# Designing a minibinder against the ICln family chloride ion current inducer protein I(Cln) of Dorcoceras hygrometricum

Target sequence: MHKLEQNVRDSLSDQAAVFKSFSQEARQEGRTIDDVQTIRFNEFRKNFLTQNASIFQGLADVRQVVDDVNAKVDIMAKRVNDIQKDAEATKEALSHQLLEFQSSAQENHNVIHAQLSELVDYIHRGSADKKGESGSRGLQKPANTQKEGSAVTTSFEQRVQMAQR

Starting binder: SKRRIIERLIDLAEELFELQIEFLDVVEEGGSSPASRRRIRRLFRMIEEAWAEMMEAFEEMDEVQRQ

Predicted complex (target, then binder):
Amino acid sequence: MHKLEQNVRDSLSDQAAVFKSFSQEARQEGRTIDDVQTIRFNEFRKNFLTQNASIFQGLADVRQVVDDVNAKVDIMAKRVNDIQKDAEATKEALSHQLLEFQSSAQENHNVIHAQLSELVDYIHRGSADKKGESGSRGLQKPANTQKEGSAVTTSFEQRVQMAQR
Amino acid sequence: SKRRIIERLIDLAEELFELQIEFLDVVEEGGSSPASRRRIRRLFRMIEEAWAEMMEAFEEMDEVQRQ
Repeated sequence: MHKLEQNVRDSLSDQAAVFKSFSQEARQEGRTIDDVQTIRFNEFRKNFLTQNASIFQGLADVRQVVDDVNAKVDIMAKRVNDIQKDAEATKEALSHQLLEFQSSAQENHNVIHAQLSELVDYIHRGSADKKGESGSRGLQKPANTQKEGSAVTTSFEQRVQMAQR
Repeated sequence: SKRRIIERLIDLAEELFELQIEFLDVVEEGGSSPASRRRIRRLFRMIEEAWAEMMEAFEEMDEVQRQ
């Protein structure tokens, strides 16, 4: 890029010097231009057109390089955008998995807590039953109807920890 | 007249030089923003247009010189 650009700038500088000389002469000596030797003007035109064809091709080449670089920048921008979208999707999936895990953990915690509470009640009820053995009047034992099979009652009957009412 | 055509060529050449220098300056600044890309394309189009006008003026001079 720099070598190509510098070559074009050098060519422009050379052409500018030649054209400035011609234009100053043409503006100062109007009759000279009207009677100008056709050979001198035609030689200038030939040189100017040849130099400008080369300069224009150089500028077109510079533009092509810029377009190529910009196309690569656009490809890279798309890749960054895709990576960002993938990261957001991953974050969303992990958030969903975390919420599912938290829900399951809370459910397990609630079950364990209920089982421990029942064990504590069982221990305290065993203590109260020992005290009430001699005065077992209110025969309200049947109020505890059999709700479920043995699987449910296993949890209810294993009482280890205490709570006092 | 020859004078009119030569004065037009002088004005166009000065415009063309300024546009070509500005194009190279803008390219050297570098930039991939939409604004920078539009500026580079507009300058190149203006260069193309100035060049085309100079070619027309040279052709007009050829006709005048054949008389």

Every structure and every effect on binding described here comes from computation, not from experiment.

## 1. F23D/D25S

What happens when helix 1 of the starting binder takes the substitutions F23D/D25S?

Prediction: The pair is strongly disfavored by the calculation. Binder Phe23 lies against target Leu59, Val62 and Arg63, and binder Asp25 forms a salt bridge with target Arg9. The candidate cannot be placed reliably on the target. Putting a charge into a largely nonpolar patch is a plausible cause, though neither substitution is tested alone.

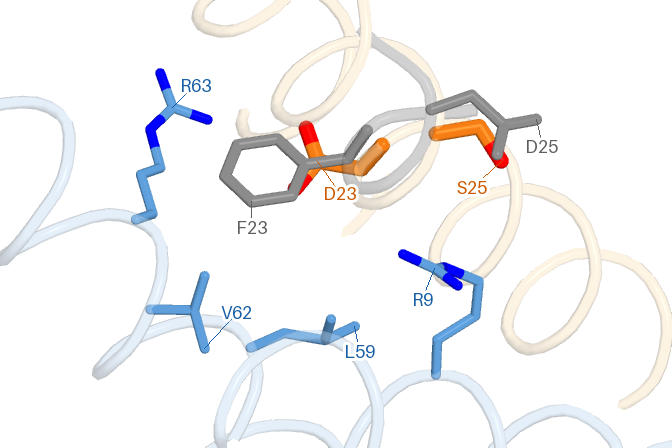
F23D/D25S beside target Arg9, Leu59, Val62 and Arg63, with old side chains gray, new ones orange and target residues blue. The close-ups each come from a single predicted structure, whose polar contacts are dashed; some don't hold up in repeat predictions, and the text doesn't count them.

## 2. F17V/L24D/R37L

How does the starting binder respond to F17V/L24D/R37L, spanning both helices?

Prediction: Predicted binding is greatly reduced, and the modelled arrangement is uncertain. The candidate gives up the Phe17 ring near target Leu12 and Phe19, the Leu24 side chain against target Val8, Arg9 and Leu59, and the Arg37 salt bridge to target Asp74. Any of these losses could contribute.

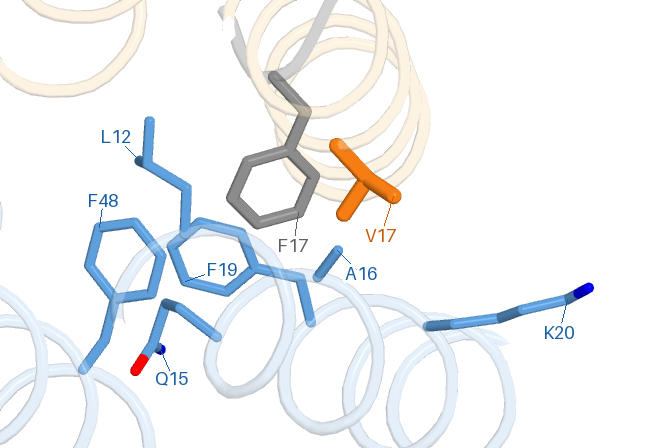
F17V with target Leu12, Gln15, Ala16 and Phe19.

## 3. D25N/E48L

Does removing a negative charge from each helix, with D25N/E48L, matter?

Prediction: The change is predicted to be neutral. Binder Asn25 hydrogen-bonds to target Arg9 in place of the salt bridge, and Leu48 meets target Phe56 as the glutamate does. Neither charge appears essential. The starting binder remains the running best.

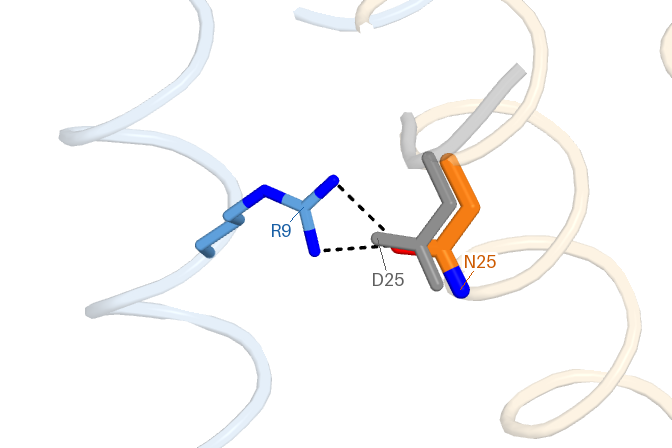
D25N beside target Arg9.

## 4. F17N/I47G/M54L

What about F17N/I47G/M54L, with one substitution in helix 1 and two in helix 2?

Prediction: Predicted binding is essentially unchanged, and the candidate is not kept. Binder Asn17 only grazes the ring's former site, Gly47 loses target Leu59 and scarcely reaches Phe56, and Leu54 retains target Phe48. New contacts from binder Ala13 and Trp51 to target Phe48, and binder Leu16 to target Phe56, may compensate. Losing the Phe17 ring is therefore unlikely to explain candidate 2 by itself.

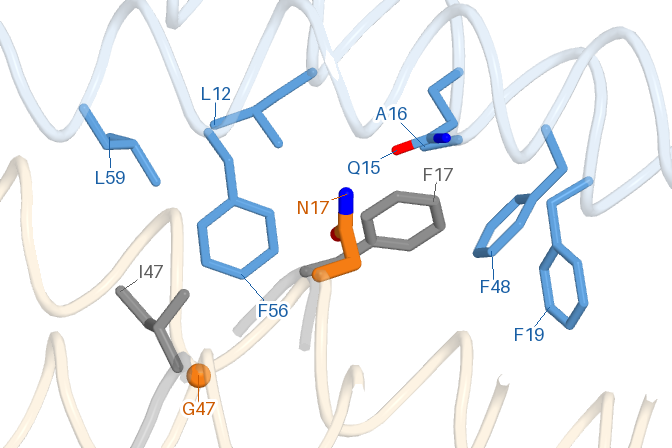
F17N/I47G with target Leu12, Ala16, Phe19, Phe56 and Leu59.

## 5. F44Y/E48K

In helix 2, F44Y/E48K adds a hydroxyl and reverses a charge. What follows?

Prediction: The calculation has no clear preference, so the running best stands. Binder Tyr44 keeps target Leu59, Ala60 and Arg63, but both substituted positions let go of target Phe56. Binder Trp51 picks up that ring, perhaps offsetting the loss.

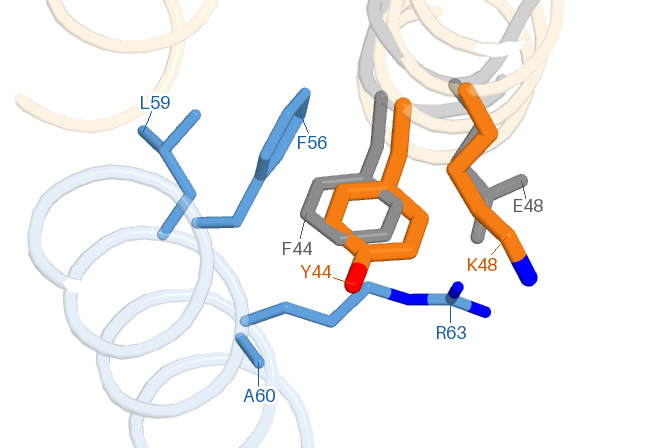
F44Y/E48K with target Phe56, Leu59, Ala60 and Arg63.

## 6. E28R/W51R

What does an arginine in each helix, E28R/W51R, do?

Prediction: Predicted binding is improved, making this the running best. Binder Glu28 pairs with target Arg9 but sits near the negative Glu5. Arg28 instead bridges to target Glu5 and hydrogen-bonds to Gln6, at the price of a like charge near Arg9. Binder Arg51 trades tryptophan's packing against target Leu49 and Asn52 for a hydrogen bond to Asn52 and contact with Phe56. Better polar pairing may explain the gain, but the credit cannot be divided.

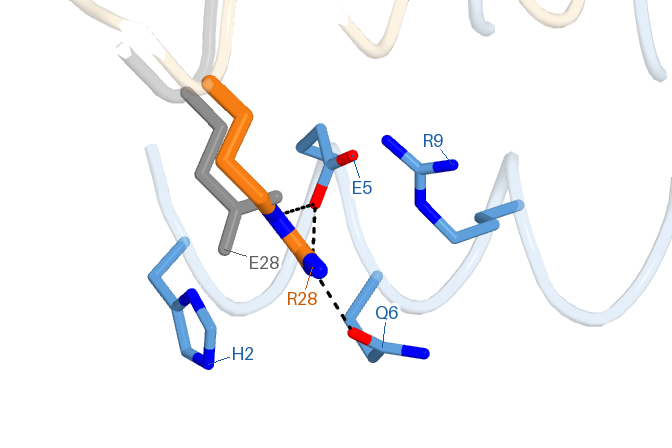
E28R with target His2, Glu5, Gln6 and Arg9.

## 7. R41D/R45D

With E28R/W51R carried forward, how does the helix 2 charge reversal R41D/R45D fare?

Prediction: It is predicted to be neutral and is not adopted. Binder Arg41 only brushes target Arg63, whereas Asp41 forms a salt bridge with it. Repulsion from nearby target Asp67 may cancel the benefit. Binder position 45 makes no lasting contact either way.

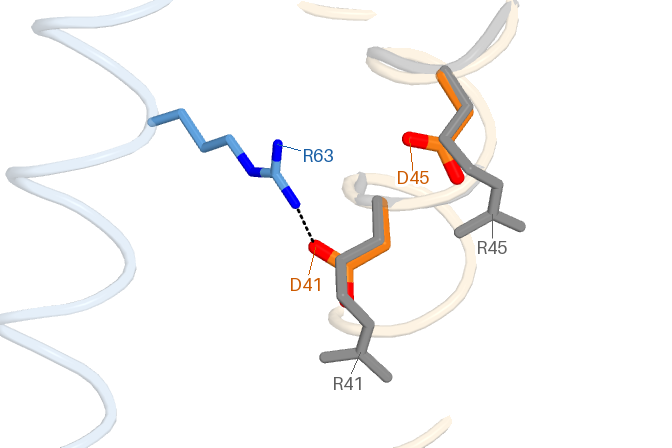
R41D/R45D with target Arg63.

## 8. L24A/F44R/F58L

Where does L24A/F44R/F58L, altering both helices, leave the design?

Prediction: It is predicted to be severely deleterious. In the running best, Leu24 and Phe44 both touch target Leu59, while binder Phe58 nestles among target Phe41, Phe44, Arg45, Phe48 and Leu49. No dependable complex emerges for the candidate, probably because shrinking two nonpolar side chains and charging another removes too much packing.

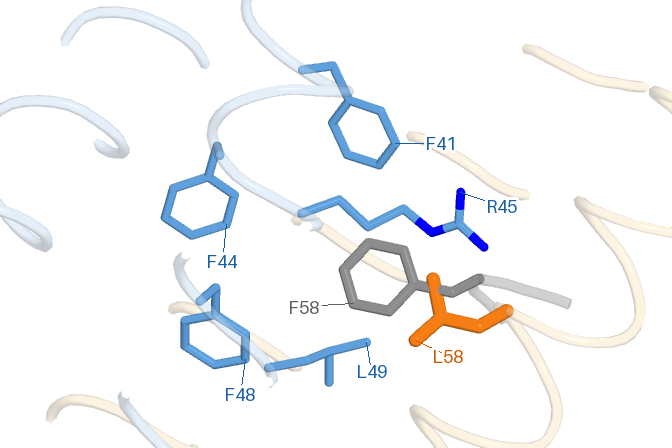
F58L among target Phe41, Phe44, Arg45, Phe48 and Leu49.

## 9. I10L/A13I/E60A

What comes of I10L/A13I/E60A, which changes two positions a turn apart in helix 1 and one in helix 2?

Prediction: The calculation favors this candidate, which becomes the running best. Binder Leu10 keeps isoleucine's contacts with target Phe19, Ser23 and Arg27 and adds Phe22. Binder Ile13 keeps alanine's contacts with target Phe19 and Phe48 and also reaches target Phe44. Fuller packing against these rings is the likely explanation, although Ala60, with no persistent target contact, could contribute indirectly.

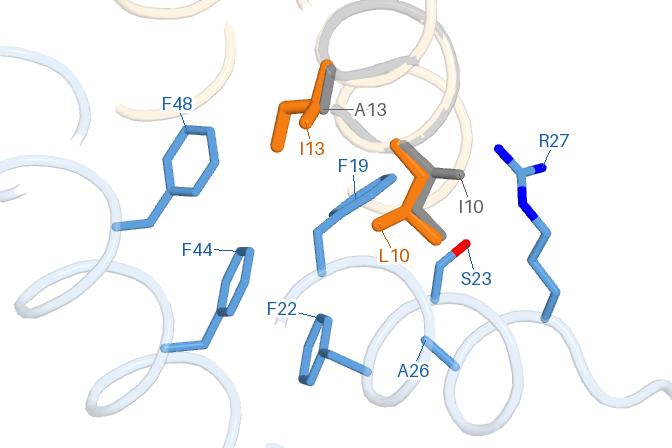
I10L/A13I with target Phe19, Phe22, Ser23, Arg27, Phe44 and Phe48.

## 10. F23M/M55W

Building on candidate 9, F23M/M55W removes a ring from helix 1 and adds one to helix 2. What results?

Prediction: Predicted binding is reduced. Binder Met23 holds target Leu59 and Val62 but loses Arg63, while Trp55 reaches only target Leu49, as methionine does. The binder's Glu14 salt bridge to target Arg27 also disappears. The extra bulk seems not to repay these losses.

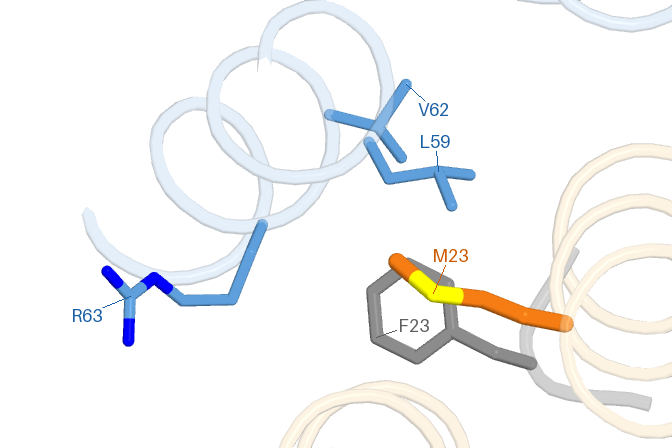
F23M with target Leu59, Val62 and Arg63.

## 11. R3F/Q65V

How do nonpolar residues near the binder's ends, R3F/Q65V, compare?

Prediction: They are disfavored by the calculation. Binder Arg3 hydrogen-bonds to the backbone of target Ala26 and Arg27, and binder Gln65 to target Asn42. The new side chains cannot do this: Phe3 rests on target Gly30 and Arg31, and Val65 on target Thr38. That packing is apparently a poor exchange.

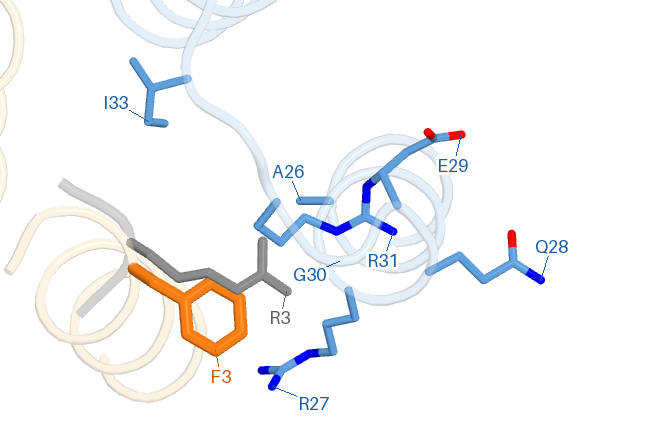
R3F with target Ala26, Arg27, Gly30 and Arg31.

## 12. L10M/L24T/R37S

What is the effect of L10M/L24T/R37S, across both helices?

Prediction: The combination is predicted to be deleterious. Binder Met10 retains only target Arg27, and Thr24 stays with target Arg9 but loses Val8 and Leu59. Binder Ser37 hydrogen-bonds to target Asn70 but forfeits the Asp74 salt bridge. Each site gives something up, so none can be singled out.

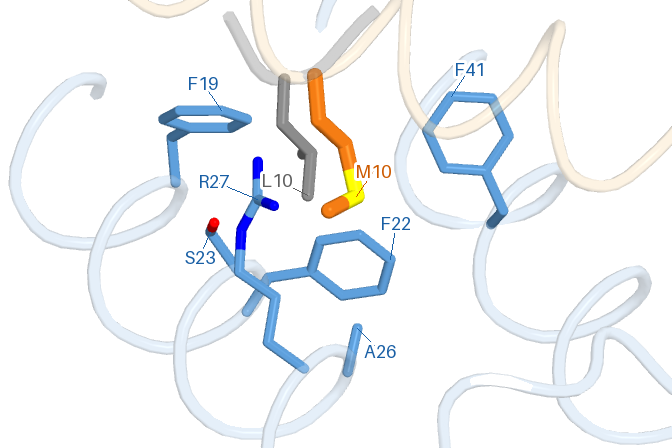
L10M with target Phe19, Phe22, Ser23 and Arg27.

## 13. L10M/Q65H

And if the same methionine accompanies a histidine at the end of helix 2, in L10M/Q65H?

Prediction: Again, predicted binding is reduced. Binder Met10 now keeps target Phe19, Ser23 and Arg27 but still misses Phe22, and His65 loses the hydrogen bond to target Asn42. Leucine may fit this site better than the more flexible methionine, though neither candidate isolates that substitution.

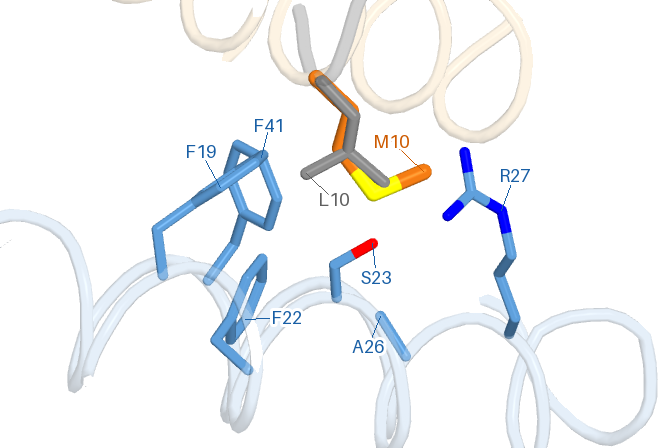
L10M beside target Phe19, Phe22, Ser23 and Arg27.

## 14. R41D/M54I

What does R41D/M54I bring to helix 2?

Prediction: Predicted binding is about unchanged, leaving candidate 9 as the running best. Binder Asp41 again pairs with target Arg63 near the like-charged Asp67. Binder Ile54 preserves methionine's contact with target Phe48, as leucine does in candidate 4, suggesting that several nonpolar shapes serve here.

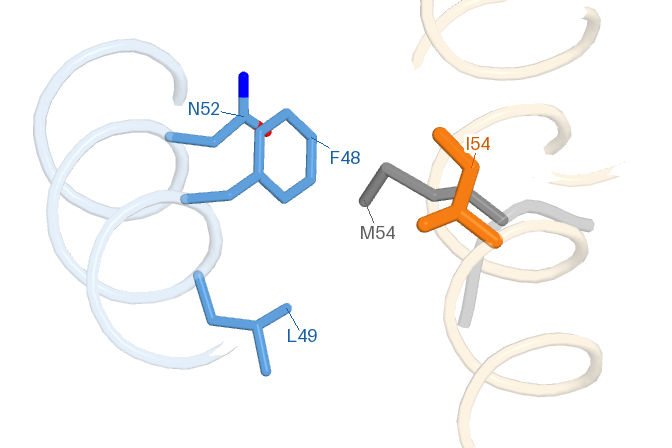
M54I with target Phe48, Leu49 and Asn52.

## 15. Q20Y/R28L

How does helix 1 respond to Q20Y/R28L?

Prediction: The calculation disfavors the pair. Binder Tyr20 keeps glutamine's contacts with target Leu12 and Leu59, adding Ile55 and a hydrogen bond to Asn52. Binder Leu28, however, loses the links to target Glu5 and Gln6 and only skims Arg9. Those losses may outweigh anything the tyrosine offers.

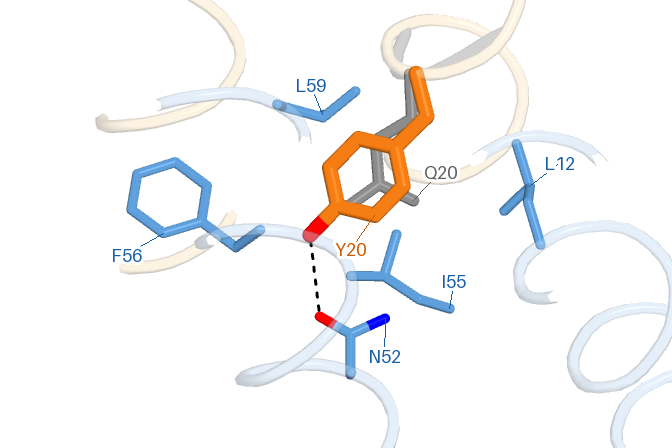
Q20Y with target Leu12, Asn52, Ile55 and Leu59.

## 16. R3W/E7W/R51H

R3W/E7W/R51H puts two tryptophans in helix 1 and a histidine in helix 2. Which way does it go?

Prediction: It is predicted to be deleterious. Binder Trp3 exchanges arginine's backbone hydrogen bonds for one to target Arg31 and lies along Gly30 to Ile33. Binder Trp7 covers target Ala26 and Arg27, where glutamate makes little contact, and His51 keeps arginine's partners. Losses elsewhere, including the binder's Glu14 salt bridge and its Ile47 contact with target Leu59, may matter, but the contacts give no clear explanation.

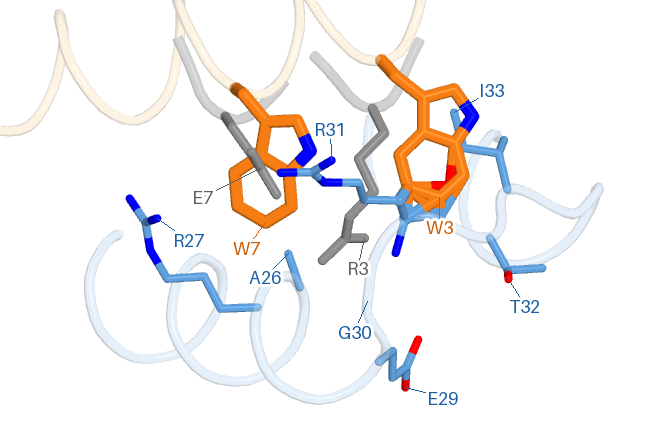
R3W/E7W with target Ala26, Arg27, Gly30, Arg31, Thr32 and Ile33.

## 17. R37S/F44W/R51H

What about R37S/F44W/R51H, all in helix 2?

Prediction: Predicted binding is reduced. Binder Trp44 and His51 keep their predecessors' partners, but Ser37 loses the salt bridge to target Asp74, and binder loop residue Ser32 releases target Asn70 and Val73. Both Ser37 candidates are disfavored, hinting that the bridge matters. So are both His51 candidates, however, leaving the cause open.

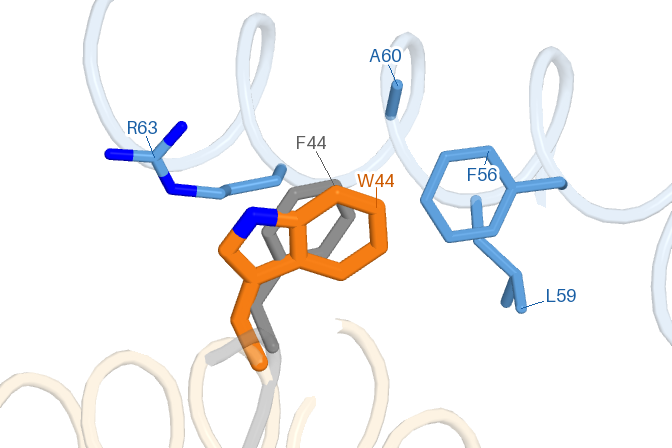
F44W with target Phe56, Leu59, Ala60 and Arg63.

## 18. I21Q/R41D/R45D

Does combining a helix 1 glutamine with the earlier charge reversals, I21Q/R41D/R45D, shift anything?

Prediction: The candidate is predicted to be neutral and is not kept. Binder position 21 only grazes target Arg9 and Leu12 with either side chain. Binder Asp41 repeats its mix of attraction and repulsion, and Asp45 has no stable partner, so all three positions seem peripheral.

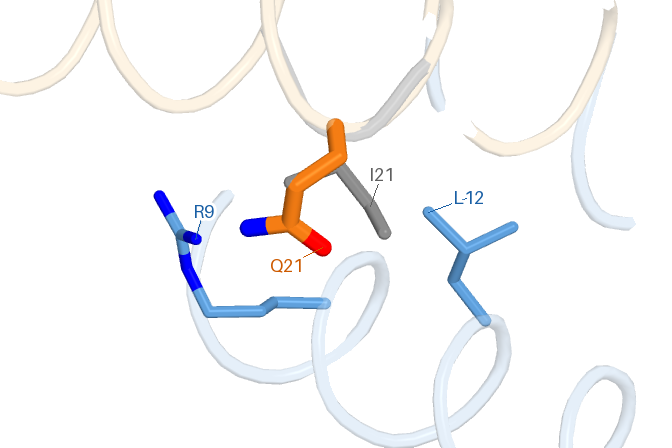
I21Q with target Arg9 and Leu12.

## What the target wants from a binder

The overall best is candidate 9, carrying I10L/A13I/E28R/W51R/E60A, with predicted binding greatly improved over the start.

Final binder: SKRRIIERLLDLIEELFELQIEFLDVVREGGSSPASRRRIRRLFRMIEEARAEMMEAFEAMDEVQRQ

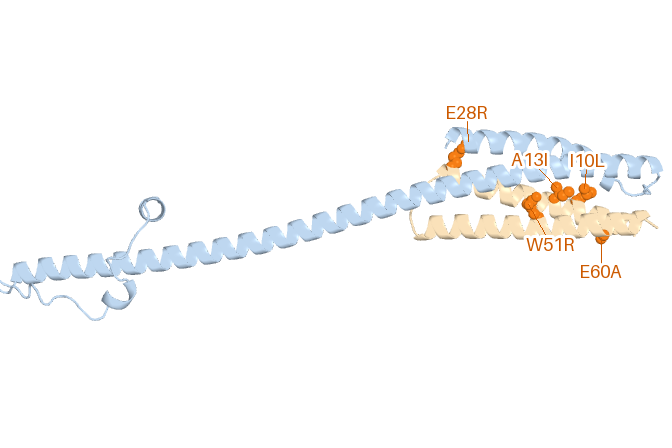
The final complex, with the target pale blue, the binder pale orange and the side chains of I10L/A13I/E28R/W51R/E60A as orange spheres.

The predictions favor a long nonpolar face across both binder helices. Aliphatic Leu10 and Ile13 and aromatic Phe58 fit among the target's phenylalanines, while binder Phe23, Leu24 and Phe44 surround target Leu59. Alongside that face, they favor long polar side chains with specific target partners: Arg3 to the backbone of Ala26 and Arg27, Arg28 to Glu5 and Gln6, Arg37 to Asp74, Arg51 to Asn52, and Gln65 to Asn42. Because the substitutions come in groups, these individual preferences are inferences.

Binder positions 21, 41, 45, 48 and 54 appear tolerant. The predictions argue against placing charges at 23, 24 or 44, shrinking Leu24 or Phe58, or trading the polar links for nonpolar bulk.